A face built largely from β-strands offers a binder few deep pockets. Nonpolar side chains must be covered closely enough to exclude water, and any backbone groups buried along with them need hydrogen-bond partners. A 124-residue nanobody meets this problem on holo-[acyl-carrier-protein] synthase from Candidatus Pelagibacterales, at a site made of strands and neighboring helices and loops. All complexes described here are computer models, and the binding outcomes are likewise predicted rather than measured.

Target sequence: MRIVGIGVDIIENKRIKNSLKNLKFRKRIYSTKELAQSSLSKNKVGFFSKRFAAKEAFAKALGTGFSGNLNFKDIEIVNDKKGKPYYLKSKKISKIIHKNFNIKKYNCFLSISDEKDYSTAFTIIQSI

Starting nanobody: QVQLVESGGGLVQTGDSLRLSCAASGRLSNIIVMGWFRQAPGKERELVAAIVVALGMSYYADFAKGRFTISRDNAKNMLYLRMSSLKPEDTAVYYCAAITAEKGAKWGNLTNYWGQGTQVTVSS

Co-folded model of the target and the binder:
């Protein structure tokens, strides 16, 4: 068992608020599931800022950032029943992790913190 | 090289509290994350909590959230895990970990350092 990837990202909520005005930005960054889930949020800027930070942190943890094969909306964040955010596993993400770290079984851990002005995400990728 | 020494384990009763300590020494400037892992008999080692050294941001496993607190004393190079409301299911060897990135290293170029572990036993 090893920690193979770590990523941290901090984003100013105001930057996301401004970018959200652009429909092309929203569709490029957020998946259809995430866009639908946002309708349930009382704080849409916070909702999107946290996910943006989480996607950035994940890309950093992969060690490659966003490459031509990896898009923001490929990294999906969902919440469990208690509201805890986690990364949705997918075949595409698993293939990238296998390519980058030569591992087939892994865990991804996500912590998101937000304040009035910014959102922060911390990602850990662990081999099993 | 990083050396990690855990202490504070022991035998306690359900509902008790313990504080685990981890003293770090050696080449500490490259540490980006420290954390606690645990391994119960016959199970895989699992993440309990982790902290980003520079920012103090923490992650907690579901079973730890609300009961355990990770913290760090930067001046003393100590990592702590305060465990409260302990249950028999918390019985395990607890390991301190430090994750380093070499200066100039790219993403994913990490080294994991582990302590020897400290036993925590929670009786019913």
């Amino acid at each position: 068992m090893r920690i193979v990837g770590i990523g941290v990202d901090i984003i100013e909520n105001k930057r996301i608020k401004n970018s959200l005005k652009n429909l092309k930005f929203r569709k490029r960054i957020y998946s259809t599931k995430e866009l639908a889930q946002s309708s349930l949020s009382k704080n849409k800027v916070g909702f999107f800022s946290k996910r943006f930070a989480a996607k950035e942190a994940f890309a950093k943890a992969l060690g490659t950032g966003f490459s031509g094969n990896l898009n923001f909306k490929d990294i999906e964040i969902v919440n469990d029943k208690k509201g805890k955010p986690y990364y949705l596993k997918s075949k595409k993400i698993s293939k990238i992790i296998h390519k980058n770290f030569n591992i087939k079984k892994y865990n991804c851990f996500l912590s998101i913190s937000d304040e009035k002005d910014y959102s922060t995400a911390f990602t850990i990728i662990q081999s099993i | 090289q990083v050396q990690l020494v855990e202490s504070g384990g022991g035998l306690v009763q359900t509902g008790d509290s313990l504080r685990l300590s981890c003293a770090a020494s050696g080449r500490l400037s490259n540490i980006i994350v420290m954390g606690w892992f645990r391994q119960a008999p016959g199970k895989e080692r699992e993440l309990v909590a982790a902290i980003v050294v520079a920012l103090g941001m923490s992650y907690y496993a579901d079973f730890a959230k609300g009961r355990f607190t990770i913290s760090r004393d930067n001046a003393k190079n100590m990592l702590y895990l305060r465990m409260s409301s302990l249950k028999p299911e918390d019985t395990a060897v607890y390991y301190c970990a430090a994750i380093t990135a070499e200066k100039g290293a790219k993403w994913g170029n990490l080294t994991n350092y582990w302590g020897q572990g400290t036993q925590v036993t929670v009786s019913s």

Residues are numbered sequentially along each chain, not by an antibody scheme. Each mutant is made from, and compared with, the current lead, which is initially the starting nanobody.

## Mutant 1: L110S

The binder's L110, in CDR3, rests against target strand residues G5 and I6. Replacing it with serine is predicted to diminish binding sharply, and the mutant cannot be placed on the target with confidence. Glycine leaves the strand surface exposed at G5, and serine is probably too small and polar to cover it.

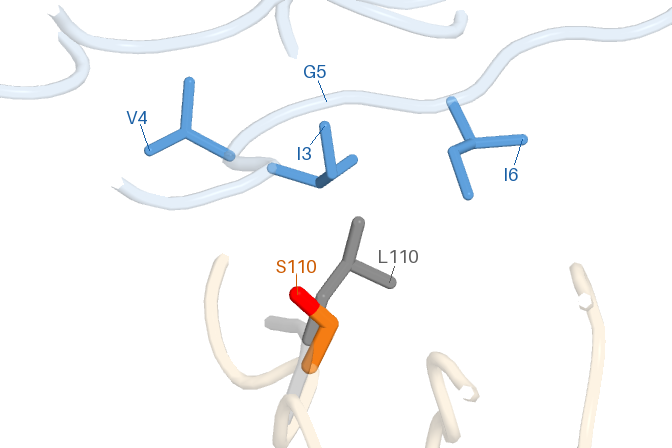
L110S, laid onto the lead's pose near target I3, V4, G5 and I6, with the old side chain gray, the new one orange and target residues blue. Each close-up shows one of several predicted models, with close polar atoms joined by dashes; the text follows the consensus of the predictions, so the two can differ.

## Mutant 2: Y59D

In CDR2, the binder's Y59 lies across target F109, L110, S111 and F122. The aspartate mutant ranks far worse and yields no reliable complex. The edit removes a broad ring and brings a charge to a mostly nonpolar patch, where shedding water is likely to be costly.

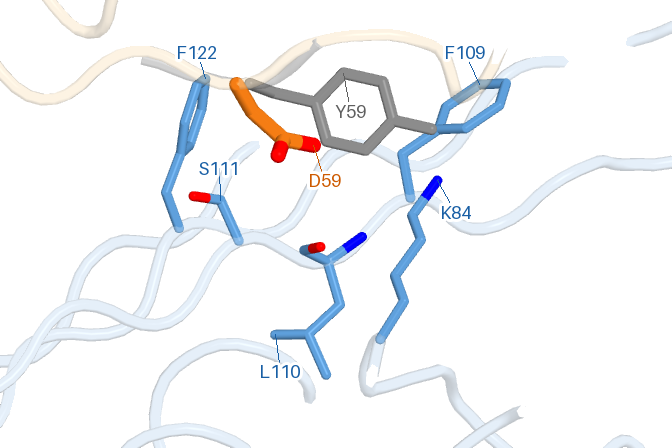
Y59D, laid onto the lead's pose beside target K84, F109, L110, S111 and F122.

## Mutant 3: V33S

The binder's V33, in CDR1, touches both I6 and F122 of the target. With serine here, predicted binding falls steeply and the pose becomes uncertain. A small hydroxyl-bearing side chain is presumably a poor bridge between these hydrophobic residues.

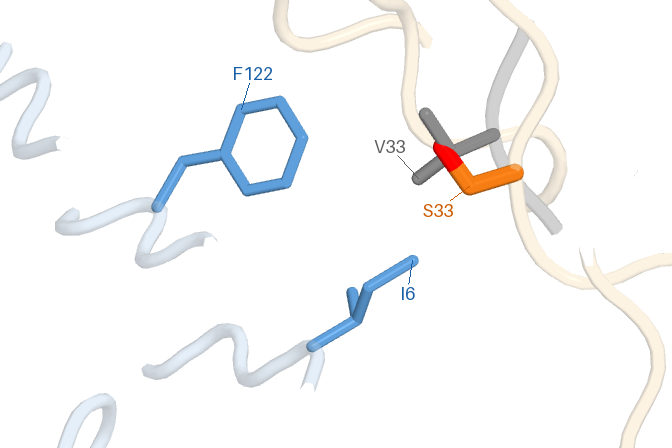
V33S, shown with target I6 and F122.

## Mutant 4: Y59W and L110G

This mutant enlarges the binder ring that meets target F109, L110, S111 and F122, and removes the binder leucine that covers target G5 and I6. It ranks far worse, with no dependable binding geometry. Losing the leucine could suffice, given mutant 1, so the paired edits do not reveal whether tryptophan is tolerated at position 59.

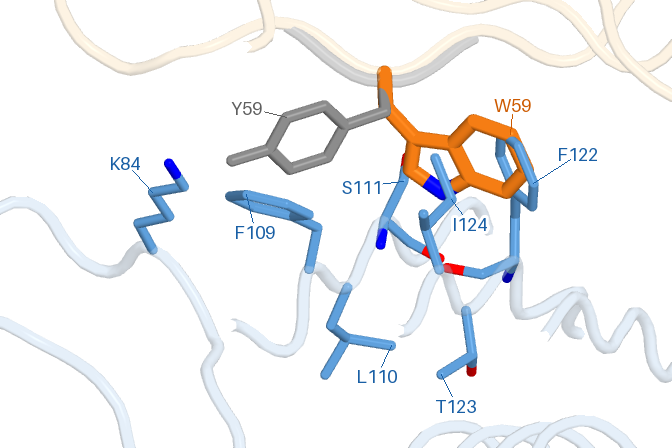
Y59W, laid onto the lead's pose among target K84, F109, L110, S111, F122, T123 and I124.

## Mutant 5: G108N and L110W

Both edits fall in CDR3, where G108 only grazes target V4, G63 and F101, and L110 contacts target G5 and I6. Together they are predicted to diminish binding.

N108 reaches target F101 and W110 hydrogen-bonds to the backbone of target V4, but the nanobody shifts. Binder L47 and W107 gain contact with target I124 and T64, respectively, while binder I32, V52 and L55 lose target I6, V8 and I10. The lost hydrophobic contacts may outweigh the gains, although neither edit can be blamed alone.

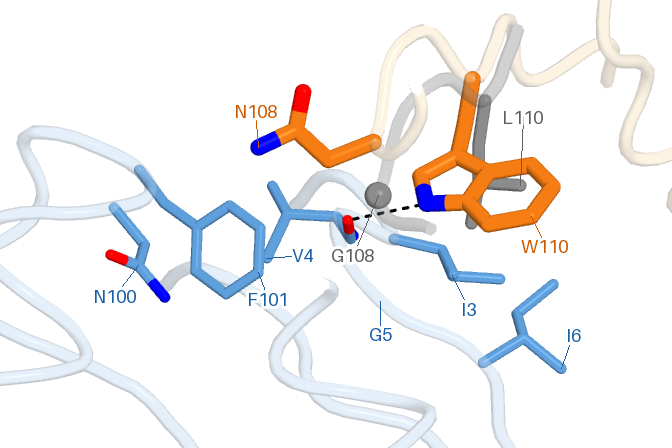
L110W and G108N, shown with target I3, V4, G5, I6, N100 and F101.

## Mutant 6: V33I

Isoleucine adds a single methylene to the binder valine that sits against target I6 and F122. The mutant ranks far worse, and its position on the target is unresolved. Since serine also fares badly, this spot seems to need both nonpolar character and a closely matched size.

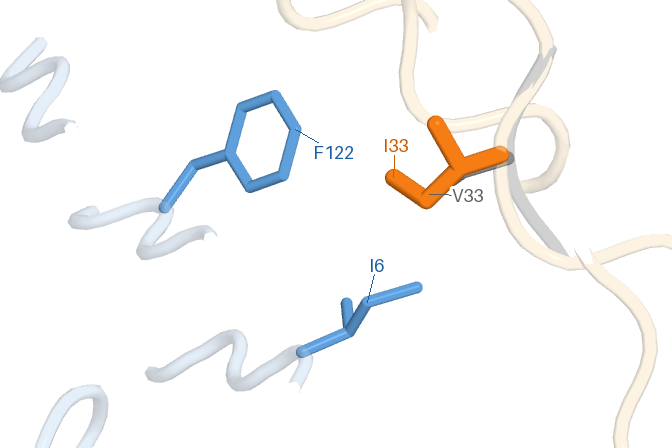
V33I, shown beside target I6 and F122.

## Mutant 7: L110F

An aromatic ring replaces the binder leucine over target G5 and I6. The predicted result is a large loss of binding, without a trustworthy pose. Hydrophobicity alone apparently does not satisfy this position in the current lead. Bulk is an incomplete explanation, because the larger tryptophan retains a pose when paired with G108N.

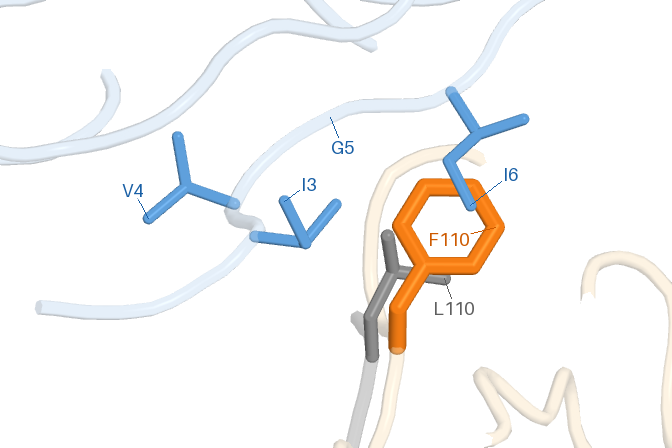
L110F, shown with target I3, V4, G5 and I6.

## Mutant 8: W107D

The binder's W107, in CDR3, leans on target K60 and G63, where a helix gives way to a loop. With aspartate in its place, the mutant ranks about the same, and the current lead is retained. D107 makes no lasting contact with the target, suggesting that the indole contributes little and that a charge here can remain in water.

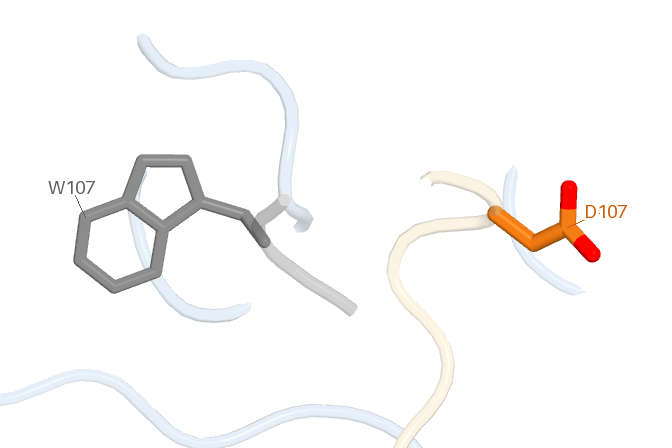
W107D, with the old binder laid onto the new pose and no target residue near enough to draw.

## Mutant 9: W107P

Proline now replaces the same tryptophan next to target K60 and G63. This edit is predicted to boost binding, and the mutant becomes the current lead. P107 nestles against target L62 and G63. Its compact ring may fit the end of the helix while restricting the CDR3 backbone, which neither tryptophan nor aspartate does to the same degree.

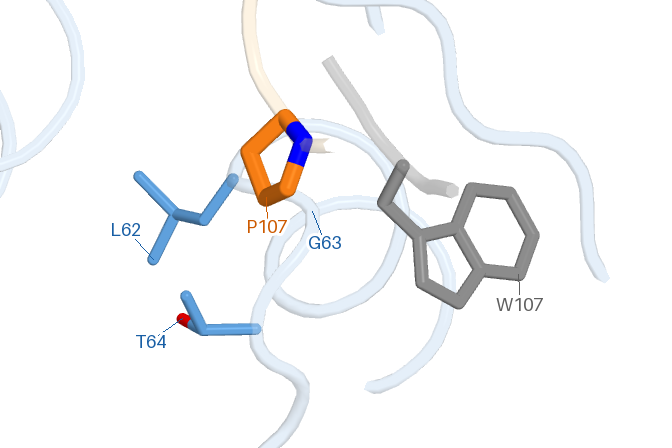
W107P near target L62, G63 and T64, with the old binder laid onto the new pose.

## Mutant 10: Y59N and N112M

The binder's Y59 covers target F109, L110, S111 and F122, while its N112, in CDR3, touches target I3 and hydrogen-bonds to that residue's backbone. The double mutant ranks far worse and has no well-defined pose. Asparagine lacks the tyrosine's broad surface, and methionine lacks the amide suited to backbone pairing. Either loss could be responsible.

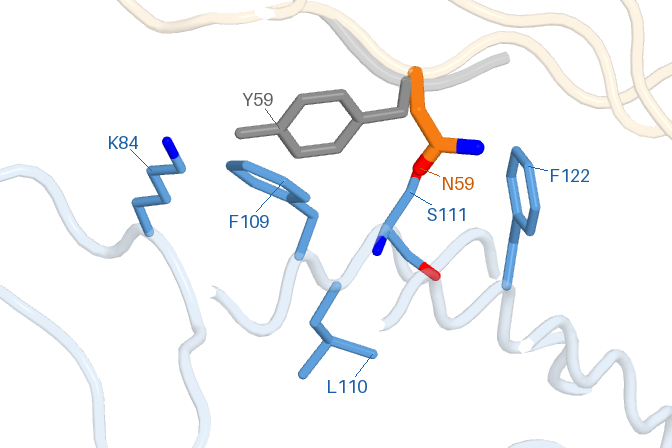
Y59N, laid onto the lead's pose near target K84, F109, L110, S111 and F122.

## Mutant 11: M57F and I99Y

In CDR2, M57 stretches along target S111, I112, T120, A121 and F122. In CDR3, I99 contacts target I3. Making both aromatic is predicted to diminish binding greatly, and no convincing complex emerges. Rigid rings may crowd surfaces that accommodate aliphatic chains, but the two effects cannot be separated.

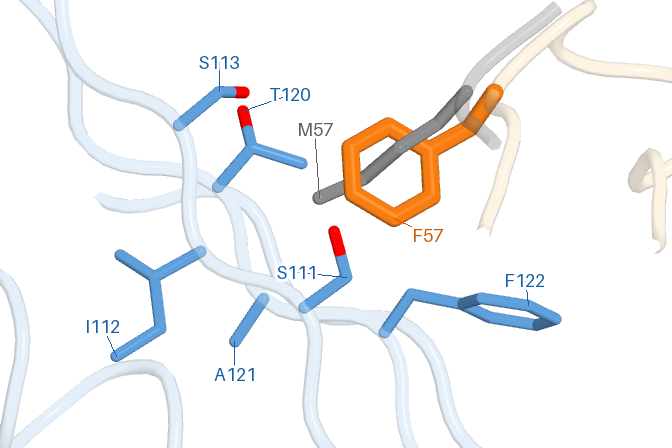
M57F, shown with target S111, I112, S113, T120, A121 and F122.

## Mutant 12: P107I

Isoleucine replaces the binder proline that adjoins target L62 and G63. The mutant ranks worse, so proline stays. I107 keeps target G63 and reaches N100 and F101, but loses L62. Of the residues tried here, only proline both contacts L62 and constrains the backbone, and these features may matter more than nonpolar bulk.

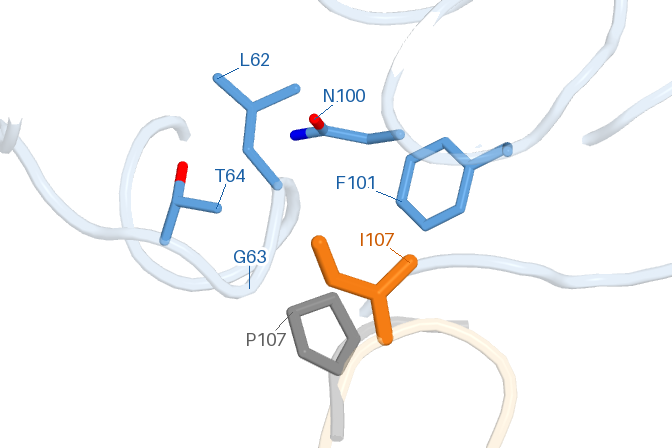
P107I, shown with target L62, G63, T64, N100 and F101.

## Mutant 13: S58A

The binder's S58, in CDR2, forms a backbone hydrogen bond with target S111. The alanine mutant ranks better and takes over as the current lead, carrying P107 with it. A58 makes the same bond, which does not require the binder's hydroxyl. The contacts therefore leave the improvement unexplained.

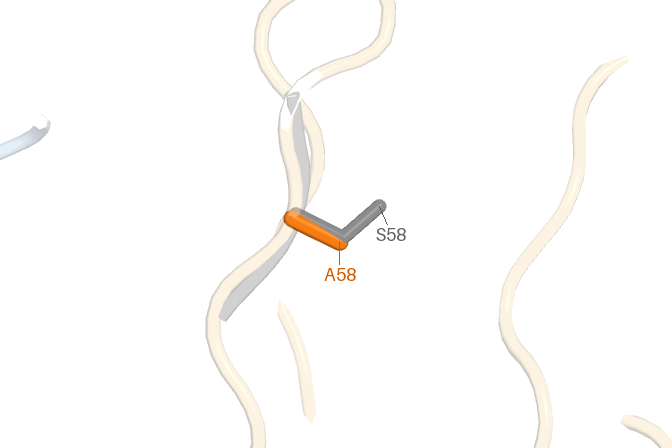
S58A, with no target residue close enough to be drawn.

## Mutant 14: M57K

Lysine replaces the binder methionine that runs along target S111, I112, S113, T120, A121 and F122. Predicted binding is essentially unchanged, and the edit is not carried forward.

K57 retains only target T120. Binder L47 picks up target I124, and binder L55 and Y59 pick up target V8. Meanwhile, binder I32 loses target I6, Y59 loses target F109, and the bond from A58 to target S111 disappears. These changes may roughly cancel, with the flexible lysine able to keep its charge solvated.

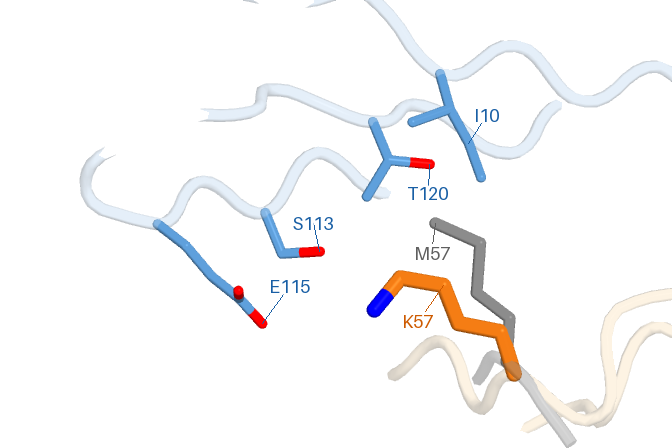
M57K near target I10, S113, E115 and T120, with the old binder laid onto the new pose.

## Mutant 15: M34L and L110Y

The binder's M34, in CDR1, has no persistent target contact, whereas its L110 now covers target V4, G5 and I6. The pair of edits is predicted to boost binding, and both are kept.

L34 also stays off the target, and Y110 covers the same strand residues as the leucine. Binder R45 gains a backbone hydrogen bond with target Q126, and binder L47 reaches target F122 and I124. Binder V52, L55 and M57 give up target V8, I10 and S111, respectively. The nanobody appears to reseat toward its framework. Why tyrosine is accepted when phenylalanine is not remains unclear: its hydroxyl, M34L or the earlier edits could each contribute.

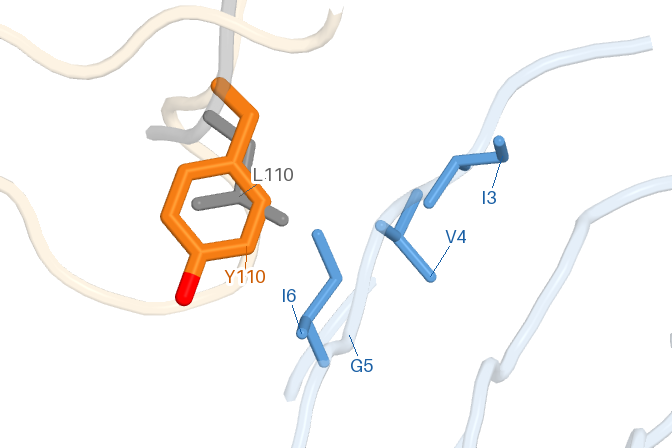
L110Y, shown with target I3, V4, G5 and I6.

## The resulting design

Mutant 15 is the best design overall. It carries M34L, S58A, W107P and L110Y, ranks far better than the starting nanobody and has a confidently predicted interface.

Final sequence: QVQLVESGGGLVQTGDSLRLSCAASGRLSNIIVLGWFRQAPGKERELVAAIVVALGMAYYADFAKGRFTISRDNAKNMLYLRMSSLKPEDTAVYYCAAITAEKGAKPGNYTNYWGQGTQVTVSS

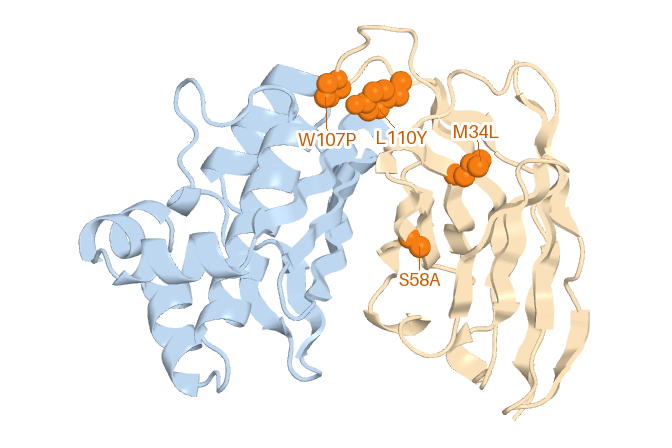
The final complex, with the target pale blue, the binder pale orange and side chains that differ from the start as orange spheres.

## What the target asks of a binder

The predictions favor close nonpolar coverage of the target's strands. Binder V33 meets target I6 and F122, and neither serine nor isoleucine substitutes for it. Binder Y59 ends up against target V8, S111, T120 and F122, hydrogen-bonding to T120. Position 110 covers target V4, G5 and I6 with leucine or, alongside M34L, tyrosine. Binder I99 and framework residues F37, L47 and W114 extend this coverage, between them reaching target M1, I3, F109 and I124.

Backbone hydrogen bonds complete the modeled interface. Binder G108 pairs with target V4, and the N112 amide with the backbone of target I3, which argues for keeping both. Proline is preferred at binder position 107, beside target A61, L62, G63 and F101. Alanine is favored over serine at 58, and position 57 accepts methionine or lysine.

The predictions disfavor small polar residues at binder positions 33, 59 and 110, as well as added bulk without a matching fit, as in V33I, L110F and the M57F and I99Y pair. New contacts alone are a poor guide, since they can come at the expense of existing ones.